# Designing a minibinder for stringent starvation protein B

A lone lysine supplied the only positive charge at this site on bacterial stringent starvation protein B, the target. The rest of the site included hydrophobic strand residues, polar loops and an acidic pair.

Target sequence: MVNDVIQSVEFKNLMSKQVKDMIVFLLERNSEFAITVNVNGATFDPALPSAIEKKLAKFSLFVLSNYTYTTIKIEDDFISFEAGFGSENFGSTVTIPLESVFQIVIDESILLINPVATVEKFNTSSKASLHKSINVFKNNPNNKKFQ

Starting binder, 64 residues: MRVKVRSYKEALREMKRLADRGEEAEVVIVDDGGRPDLSDYRPLVLIFPNERGNAYIFTLYLPR

Predicted complex (target, then binder):
């Protein structure tokens, strides 16, 4: 019964709101922070080269400072920011559903822990949606007409 | 490359210095000056943007 709470949509919505409220609080004070993210829920646009993607762990800490801090957008459902990866400055917009934000951290202090970020069913990237679009081409009726 | 530091605060300063030079590293927090056995540590991957906005990826080894 206790585990059912953590896996419920109601709890997901509650925690997402608390994550948003904490981030808004920090942004209003121009306070830089870091977030630990379930990377399986994150979207990178454009997608990261495999050499960079391989360096990320399932849970990775994003330090939101300097230029990246100035690019933060916070919405009801997600946080996004821009990062240039490595010396080649591979530019990507990182979009993270608020339910995929595991921790909000300043220095050594954990300000918020969101257990929903550990629940697999809520942490799926938009990569799956793109893959489904590719499969639609395979089922296109026009392909049958070429026979 | 592995770099030893004594605290999380020192780790953040060192990662900032390395990122500003365009370098990535494994960073180990050691309290006693002993030789660390990384199997006794918890790894944390950090993505750290430098002052120009170039993000570098570090592995920080935290003591248990």
């Amino acid at each position: 019964m206790v585990n059912d709470v953590i896996q419920s949509v109601e709890f997901k919505n509650l925690m997402s709101k608390q994550v948003k409220d904490m981030i808004v609080f920090l942004l209003e004070r121009n306070s830089e922070f870091a977030i630990t993210v379930n990377v399986n829920g994150a979207t990178f646009d454009p997608a990261l080269p495999s050499a960079i993607e391989k360096k990320l762990a399932k849970f990775s800490l994003f330090v939101l400072s300097n230029y990246t801090y100035t690019t933060i957008k916070i919405e009801d459902d997600f946080i996004s920011f821009e990062a240039g990866f490595g010396s080649e400055n591979f530019g990507s917009t990182v979009t993270i559903p608020l339910e995929s934000v595991f921790q909000i951290v300043i220095d050594e202090s954990i300000l918020l822990i969101n257990p929903v970020a550990t629940v697999e069913k809520f942490n799926t990237s938009s990569k799956a949606s793109l893959h489904k679009s590719i499969n639609v081409f395979k089922n296109n009726p026009n392909n049958k007409k070429f026979q | 490359m592995r770099v030893k530091v004594r605290s999380y605060k020192e780790a953040l300063r060192e990662m900032k210095r390395l990122a500003d030079r365009g370098e990535e590293a494994e960073v180990v927090i050691v309290d006693d000056g002993g030789r660390p056995d990384l199997s006794d540590y918890r790894p944390l991957v950090l993505i750290f943007p430098n002052e120009r906005g170039n993000a570098y990826i570090f592995t920080l080894y935290l003591p248990r």

No experiment stood behind these structures or binding outcomes; all were predictions.

At the start, the binder's third strand paired with the backbone of target L61 and V63, and its fourth with target G84 and G86. Binder E24 formed a salt bridge with the lysine, K55, while binder Y8 rested against the acidic pair, D107 and E108. Every change below was made in the binder, and each candidate was compared with the reference, the best design up to that point.

Candidate 1. With P49S, the binder was predicted to grip the target about as tightly as the reference did. The third-strand proline had touched target V63 and T68. Serine gave up that packing but hydrogen-bonded to T68 and kept the backbone bond to target N66, apparently an even trade. The change was not kept.

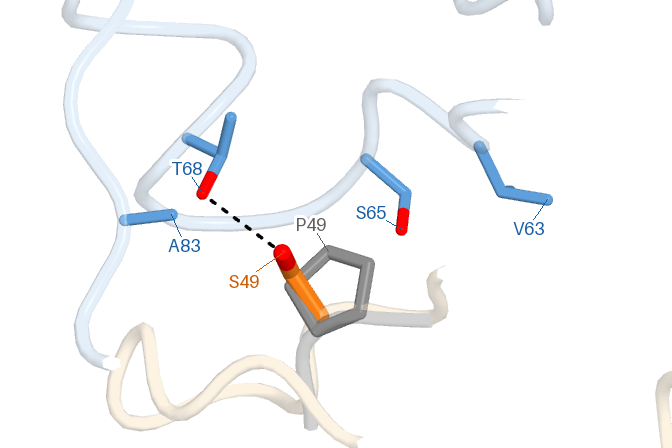
P49S beside target V63, S65, T68 and A83, with the old side chain gray, the new one orange and target residues blue. These views use one predicted model apiece and draw its polar contacts as dashes; the discussion ignores those that don't recur across predictions.

Candidate 2. Modeling suggested that G53I cost the binder much of its affinity. The fourth-strand glycine had bonded backbone to backbone with target G84, whereas the variant could not be placed reliably. So close an approach probably left no room for a branched side chain, and glycine stayed.

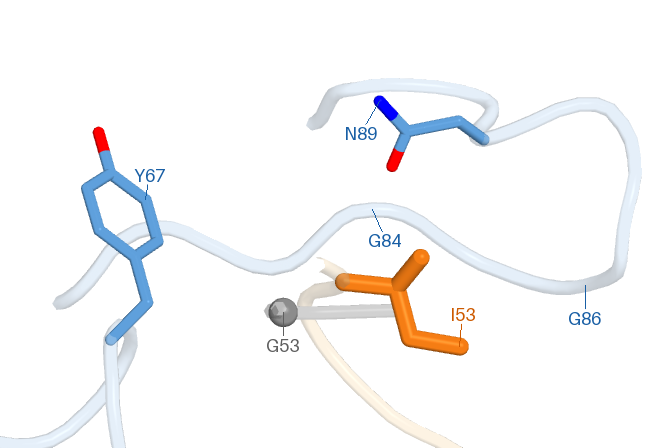
G53I laid onto the reference pose, near target Y67, G84, G86 and N89.

Candidate 3. The L46A variant was computed to be about as good a binder as the reference. Alanine still reached target L61 from the third strand, suggesting that leucine's extra bulk added little. Elsewhere, binder Y8 exchanged target E108 for V105, binder K9 picked up E108, and binder L44 met target S60. The reference stood.

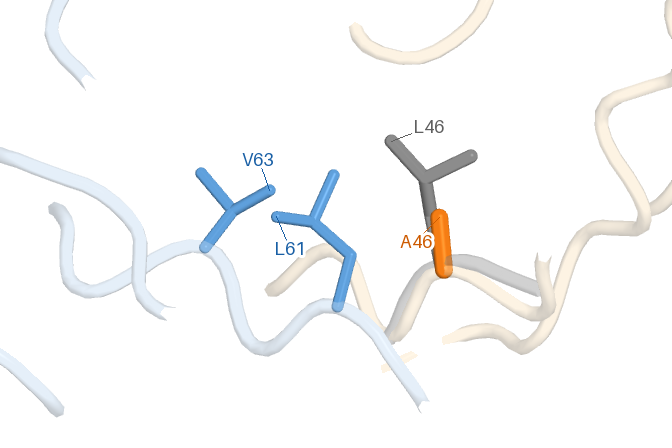
L46A with target L61 and V63.

Candidate 4. When the binder carried P49L, its predicted affinity fell sharply. Proline's contacts with target V63, N66 and T68 gave way to an uncertain arrangement, and the change was dropped. Since serine had been tolerated, leucine's size was a likelier cause than the loss of the ring.

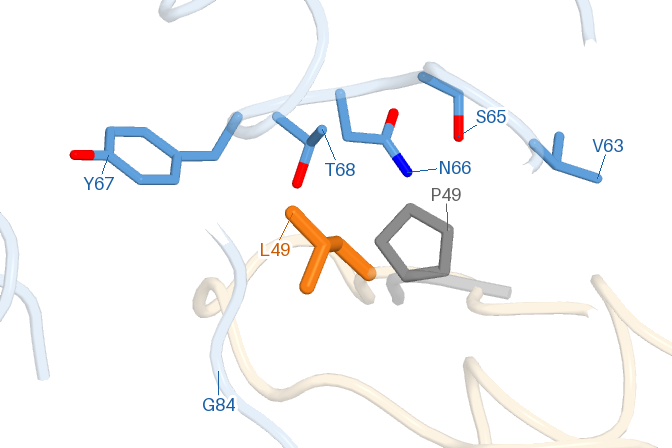
P49L among target V63, S65, N66, Y67, T68 and G84.

Candidate 5. Once A55I was made, the binder was expected to grip more loosely than the reference. Alanine had tied the fourth strand to the backbone of target G84 and G86; with isoleucine, no dependable binding mode emerged. Branching beside the main chain may have obstructed those hydrogen bonds. Alanine was retained.

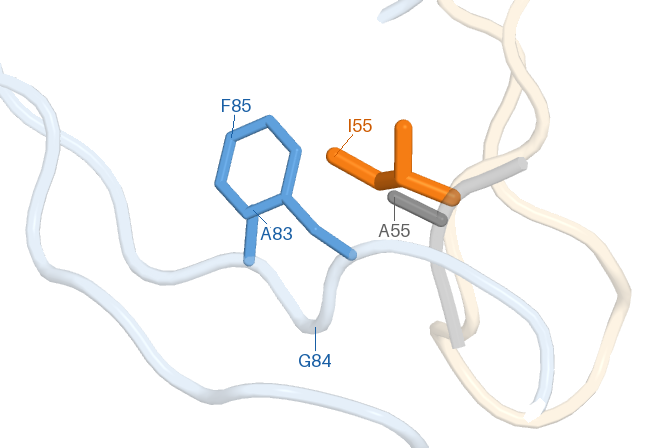
A55I beside target A83, G84 and F85.

Candidate 6. Modeling suggested that, upon L12R, the binder roughly retained its affinity. Leucine in the first helix had only grazed target D107, while arginine formed a salt bridge with it. The cost of drawing both charges out of water may have offset their attraction. The change was not carried forward.

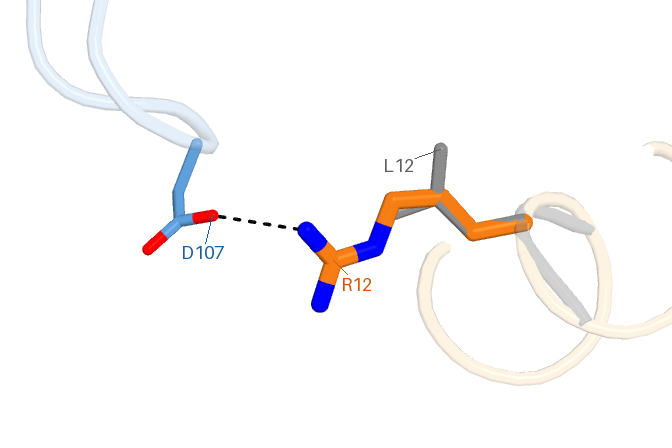
L12R and target D107, with the old binder laid onto the new pose.

Candidate 7. The variant with Y8L, V45A and I57A was predicted to be a far worse binder and was set aside. Y8 had lain against target D107 and E108, V45 against target A57 and S60, and I57 against target K55. Shrinking all three plausibly removed too much packing, but the new placement was unclear and no single change could be blamed.

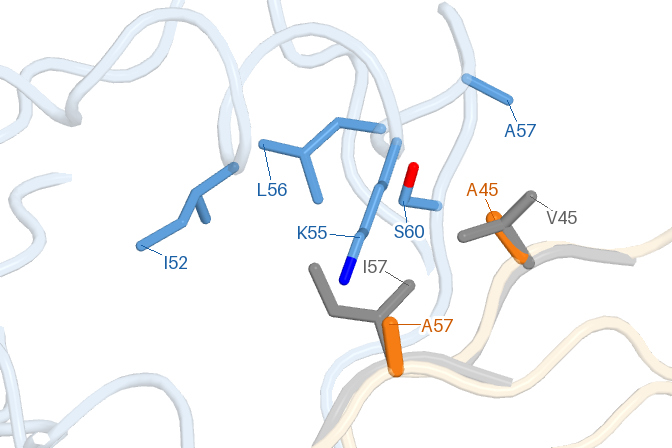
V45A and I57A laid onto the reference pose, near target I52, K55, L56, A57 and S60.

Candidate 8. With the binder carrying P49Y, its computed affinity dropped steeply. Proline had fitted against target V63 and T68, but tyrosine yielded no trustworthy complex. Together with the serine and leucine results, this pointed to a size limit, and proline remained.

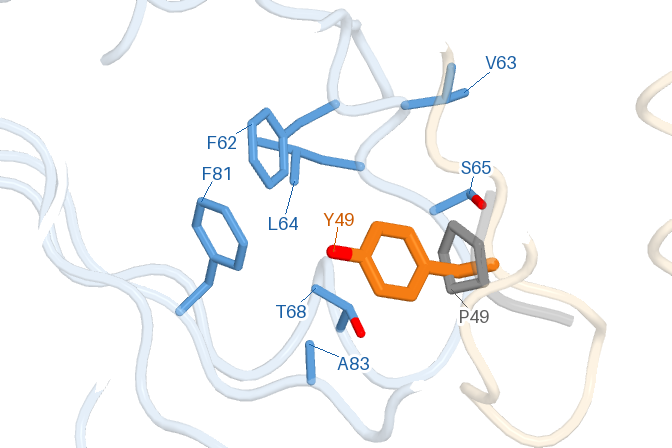
P49Y among target F62, V63, L64, S65, T68, F81 and A83.

Candidate 9. After Y8H, V45Y and A55H, the modeled grip was far looser than the reference's, which stood. The old contacts, Y8 with the target's acidic pair, V45 with target A57 and S60, and A55 with target G84 and G86, could no longer be traced. Crowding at binder position 55 would have echoed A55I, though either companion change could also have contributed.

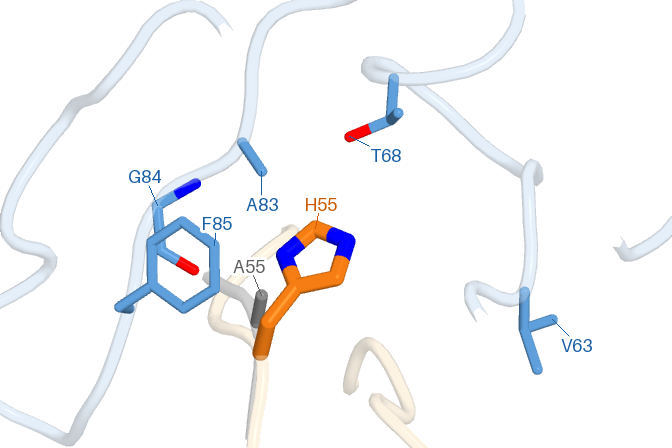
A55H near target V63, T68, A83, G84 and F85.

Candidate 10. Modeling suggested that V45L, P49I and I57V together brought a large loss of affinity. The original residues had touched the target at A57 and S60, at V63 and T68, and at K55, respectively; the variant found no convincing position. Isoleucine may have exceeded the apparent size limit at binder position 49, although its effect was not isolated. None was kept.

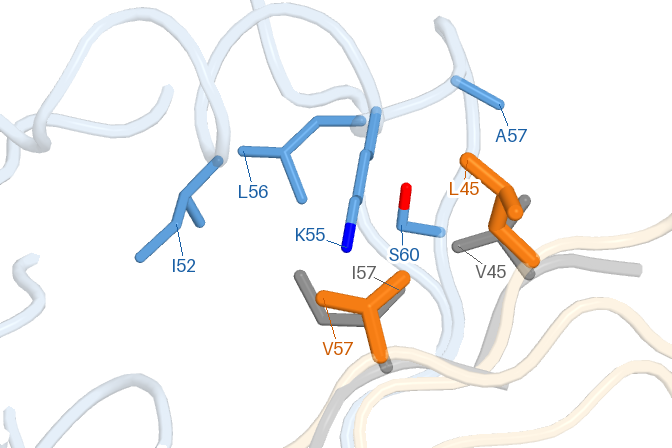
V45L and I57V with target I52, K55, L56, A57 and S60.

Candidate 11. The N50L variant was, by prediction, a much worse binder than the reference and was discarded. The third-strand asparagine had made a backbone hydrogen bond to target N66, and leucine left the docking unresolved. That bond alone did not explain the side-chain preference; perhaps asparagine supported a local backbone shape that leucine disfavored.

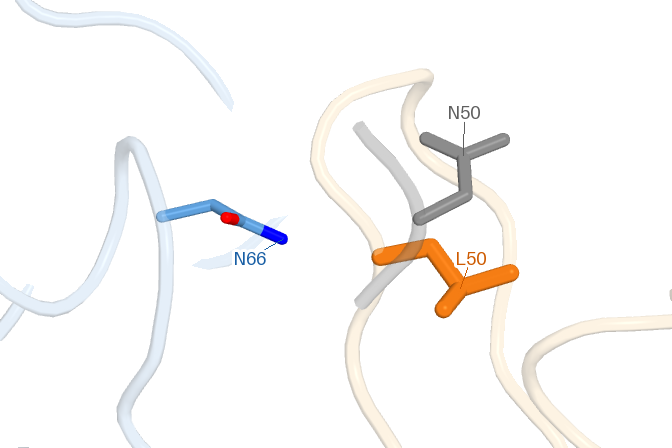
N50L beside target N66.

Candidate 12. When the binder carried I47V, its predicted affinity rose. Valine, one carbon smaller, preserved the third strand's backbone bonds to target L61 and V63 and its contact with target F62, while exchanging target L56 for F85. Binder I57 took up L56, and binder P49 lost touch with target T68. The shorter side chain may have let these hydrophobic surfaces settle together better. This candidate became the reference.

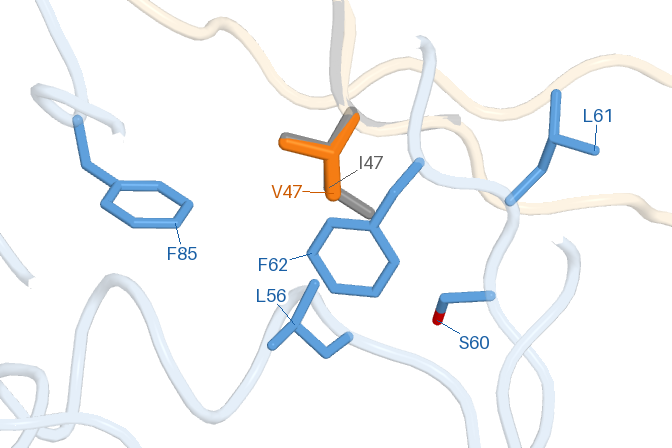
I47V among target L56, S60, L61, F62 and F85.

Candidate 13. With N54Q, the binder was expected to grip about as tightly as the new reference. Glutamine, like asparagine, leaned on target N89 from the fourth strand, although binder V47 lost target F85 and binder Y56 lost its hydrogen bond to target S87. A longer neutral amide seemed acceptable, but it was not adopted.

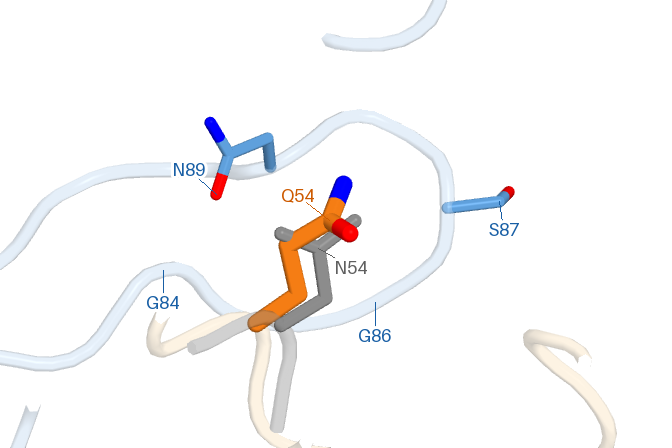
N54Q with target G84, G86, S87 and N89.

Candidate 14. Modeling suggested that, upon N54K, the binder lost a great deal of affinity. Asparagine had sat against target N89, whereas the lysine variant had no well-defined fit and was rejected. Given the tolerance for glutamine, lysine's charge, greater reach or missing amide could have been responsible.

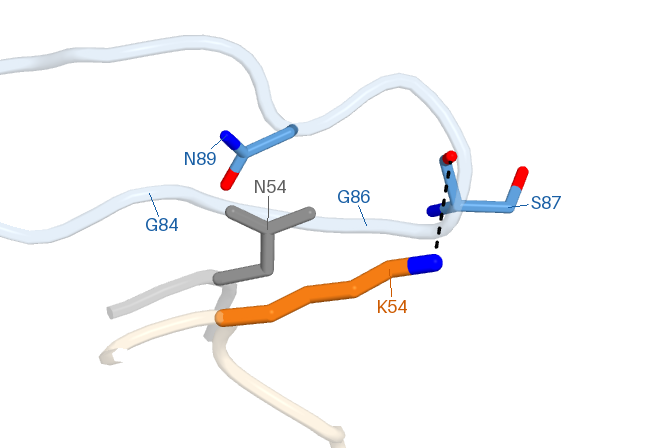
N54K with target G84, G86, S87 and N89.

Candidate 15. The variant combining L12M, L44F and A55E was computed to be a far poorer binder. In the reference, which stood, L12 skimmed target D107, L44 touched target L61, and A55 now met target F85 besides making its backbone bonds. The variant's geometry was uncertain. Burying glutamate beside an aromatic ring could have been costly, but the three effects were inseparable.

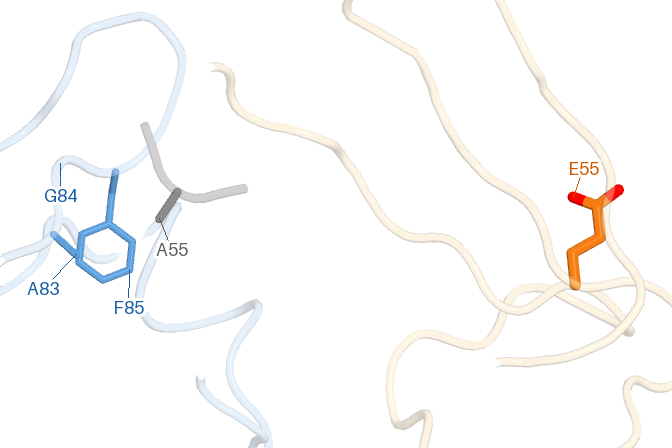
A55E laid onto the reference pose, beside target A83, G84 and F85.

Candidate 16. With E24H, N50D and I57L in the binder, its expected affinity fell heavily, and none was retained. No reliable complex remained to inspect. Histidine could not reproduce the loop glutamate's salt bridge to target K55, aspartate added charge where the backbone had bonded to target N66, and leucine reshaped the side chain that had met target K55 and L56. Any of these might have mattered.

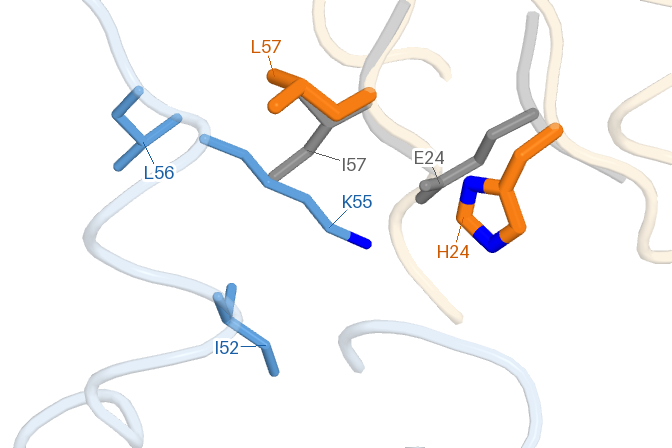
I57L and E24H laid onto the reference pose, near target I52, K55 and L56.

Candidate 17. Once V30S, V45T and F48M were made, the binder was predicted to grip more tightly than the reference. Position 30, in its second strand, had no lasting target contact before or after. Threonine, branched like valine and similarly suited to strands, kept target S60 and the backbone bond to L61 but lost A57. Methionine replaced phenylalanine against target V63. Binder L46 gained target V63 and binder P49 regained target T68, while binder V47 lost target F85 and binder Y56 its hydrogen bond to target S87. No change could be credited alone, and all three entered the reference.

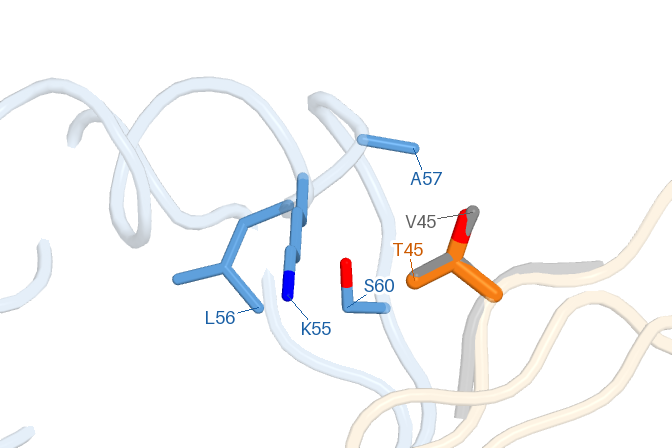
V45T beside target K55, L56, A57 and S60.

Candidate 18. Modeling suggested that, upon Y56M, the binder gained affinity. Methionine lay against target G86 and S87, as the fourth-strand tyrosine had. Nearby, binder N54 gained hydrogen bonds to target N89 and the backbone of target G84 and G86, while binder A55 lost target F85. The flexible side chain may have let the strand sit better against this loop. The change was kept.

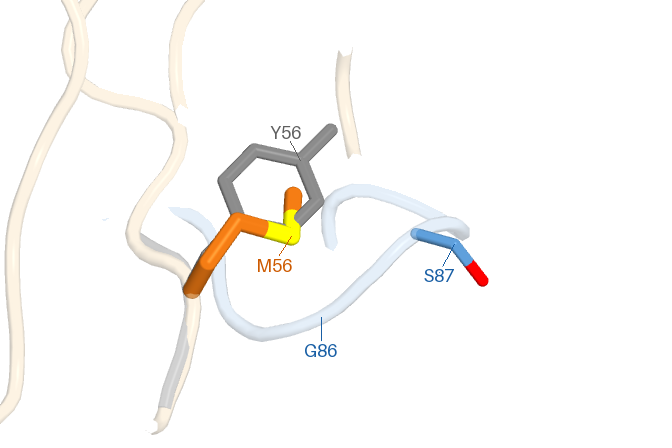
Y56M beside target G86 and S87.

The best design overall was candidate 18, carrying V30S, V45T, I47V, F48M and Y56M. It was predicted to bind far better than the starting design, and its interface was modeled with confidence.

Final binder: MRVKVRSYKEALREMKRLADRGEEAEVVISDDGGRPDLSDYRPLTLVMPNERGNAMIFTLYLPR

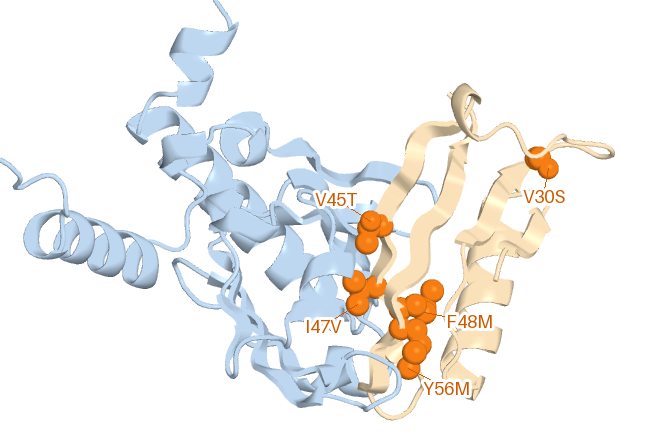
The whole final complex, with the target pale blue, the binder pale orange and side chains that differ from the start as orange spheres.

The predictions favored a binder held by backbone hydrogen bonds along two strands: its positions 45 and 47 paired with target L61 and V63, and its positions 53 and 55 with target G84 and G86. Around these, they preferred valine over isoleucine at binder position 47, against target F62, and methionine over tyrosine at 56, against target G86 and S87. Binder T45 and M48 were supported only as a group with S30. Binder Y8, E24, L44 and I57 supplied the flanking packing and salt bridge, though none was tested alone.

The predictions also favored keeping the binder compact where it approached most closely, with proline or serine at 49, glycine at 53 and alanine at 55, along with asparagine at 50 and a neutral amide at 54. An added salt bridge to target D107 brought no clear predicted benefit. The changes to avoid were bulk at binder positions 49, 53 and 55, leucine at 50 and lysine at 54.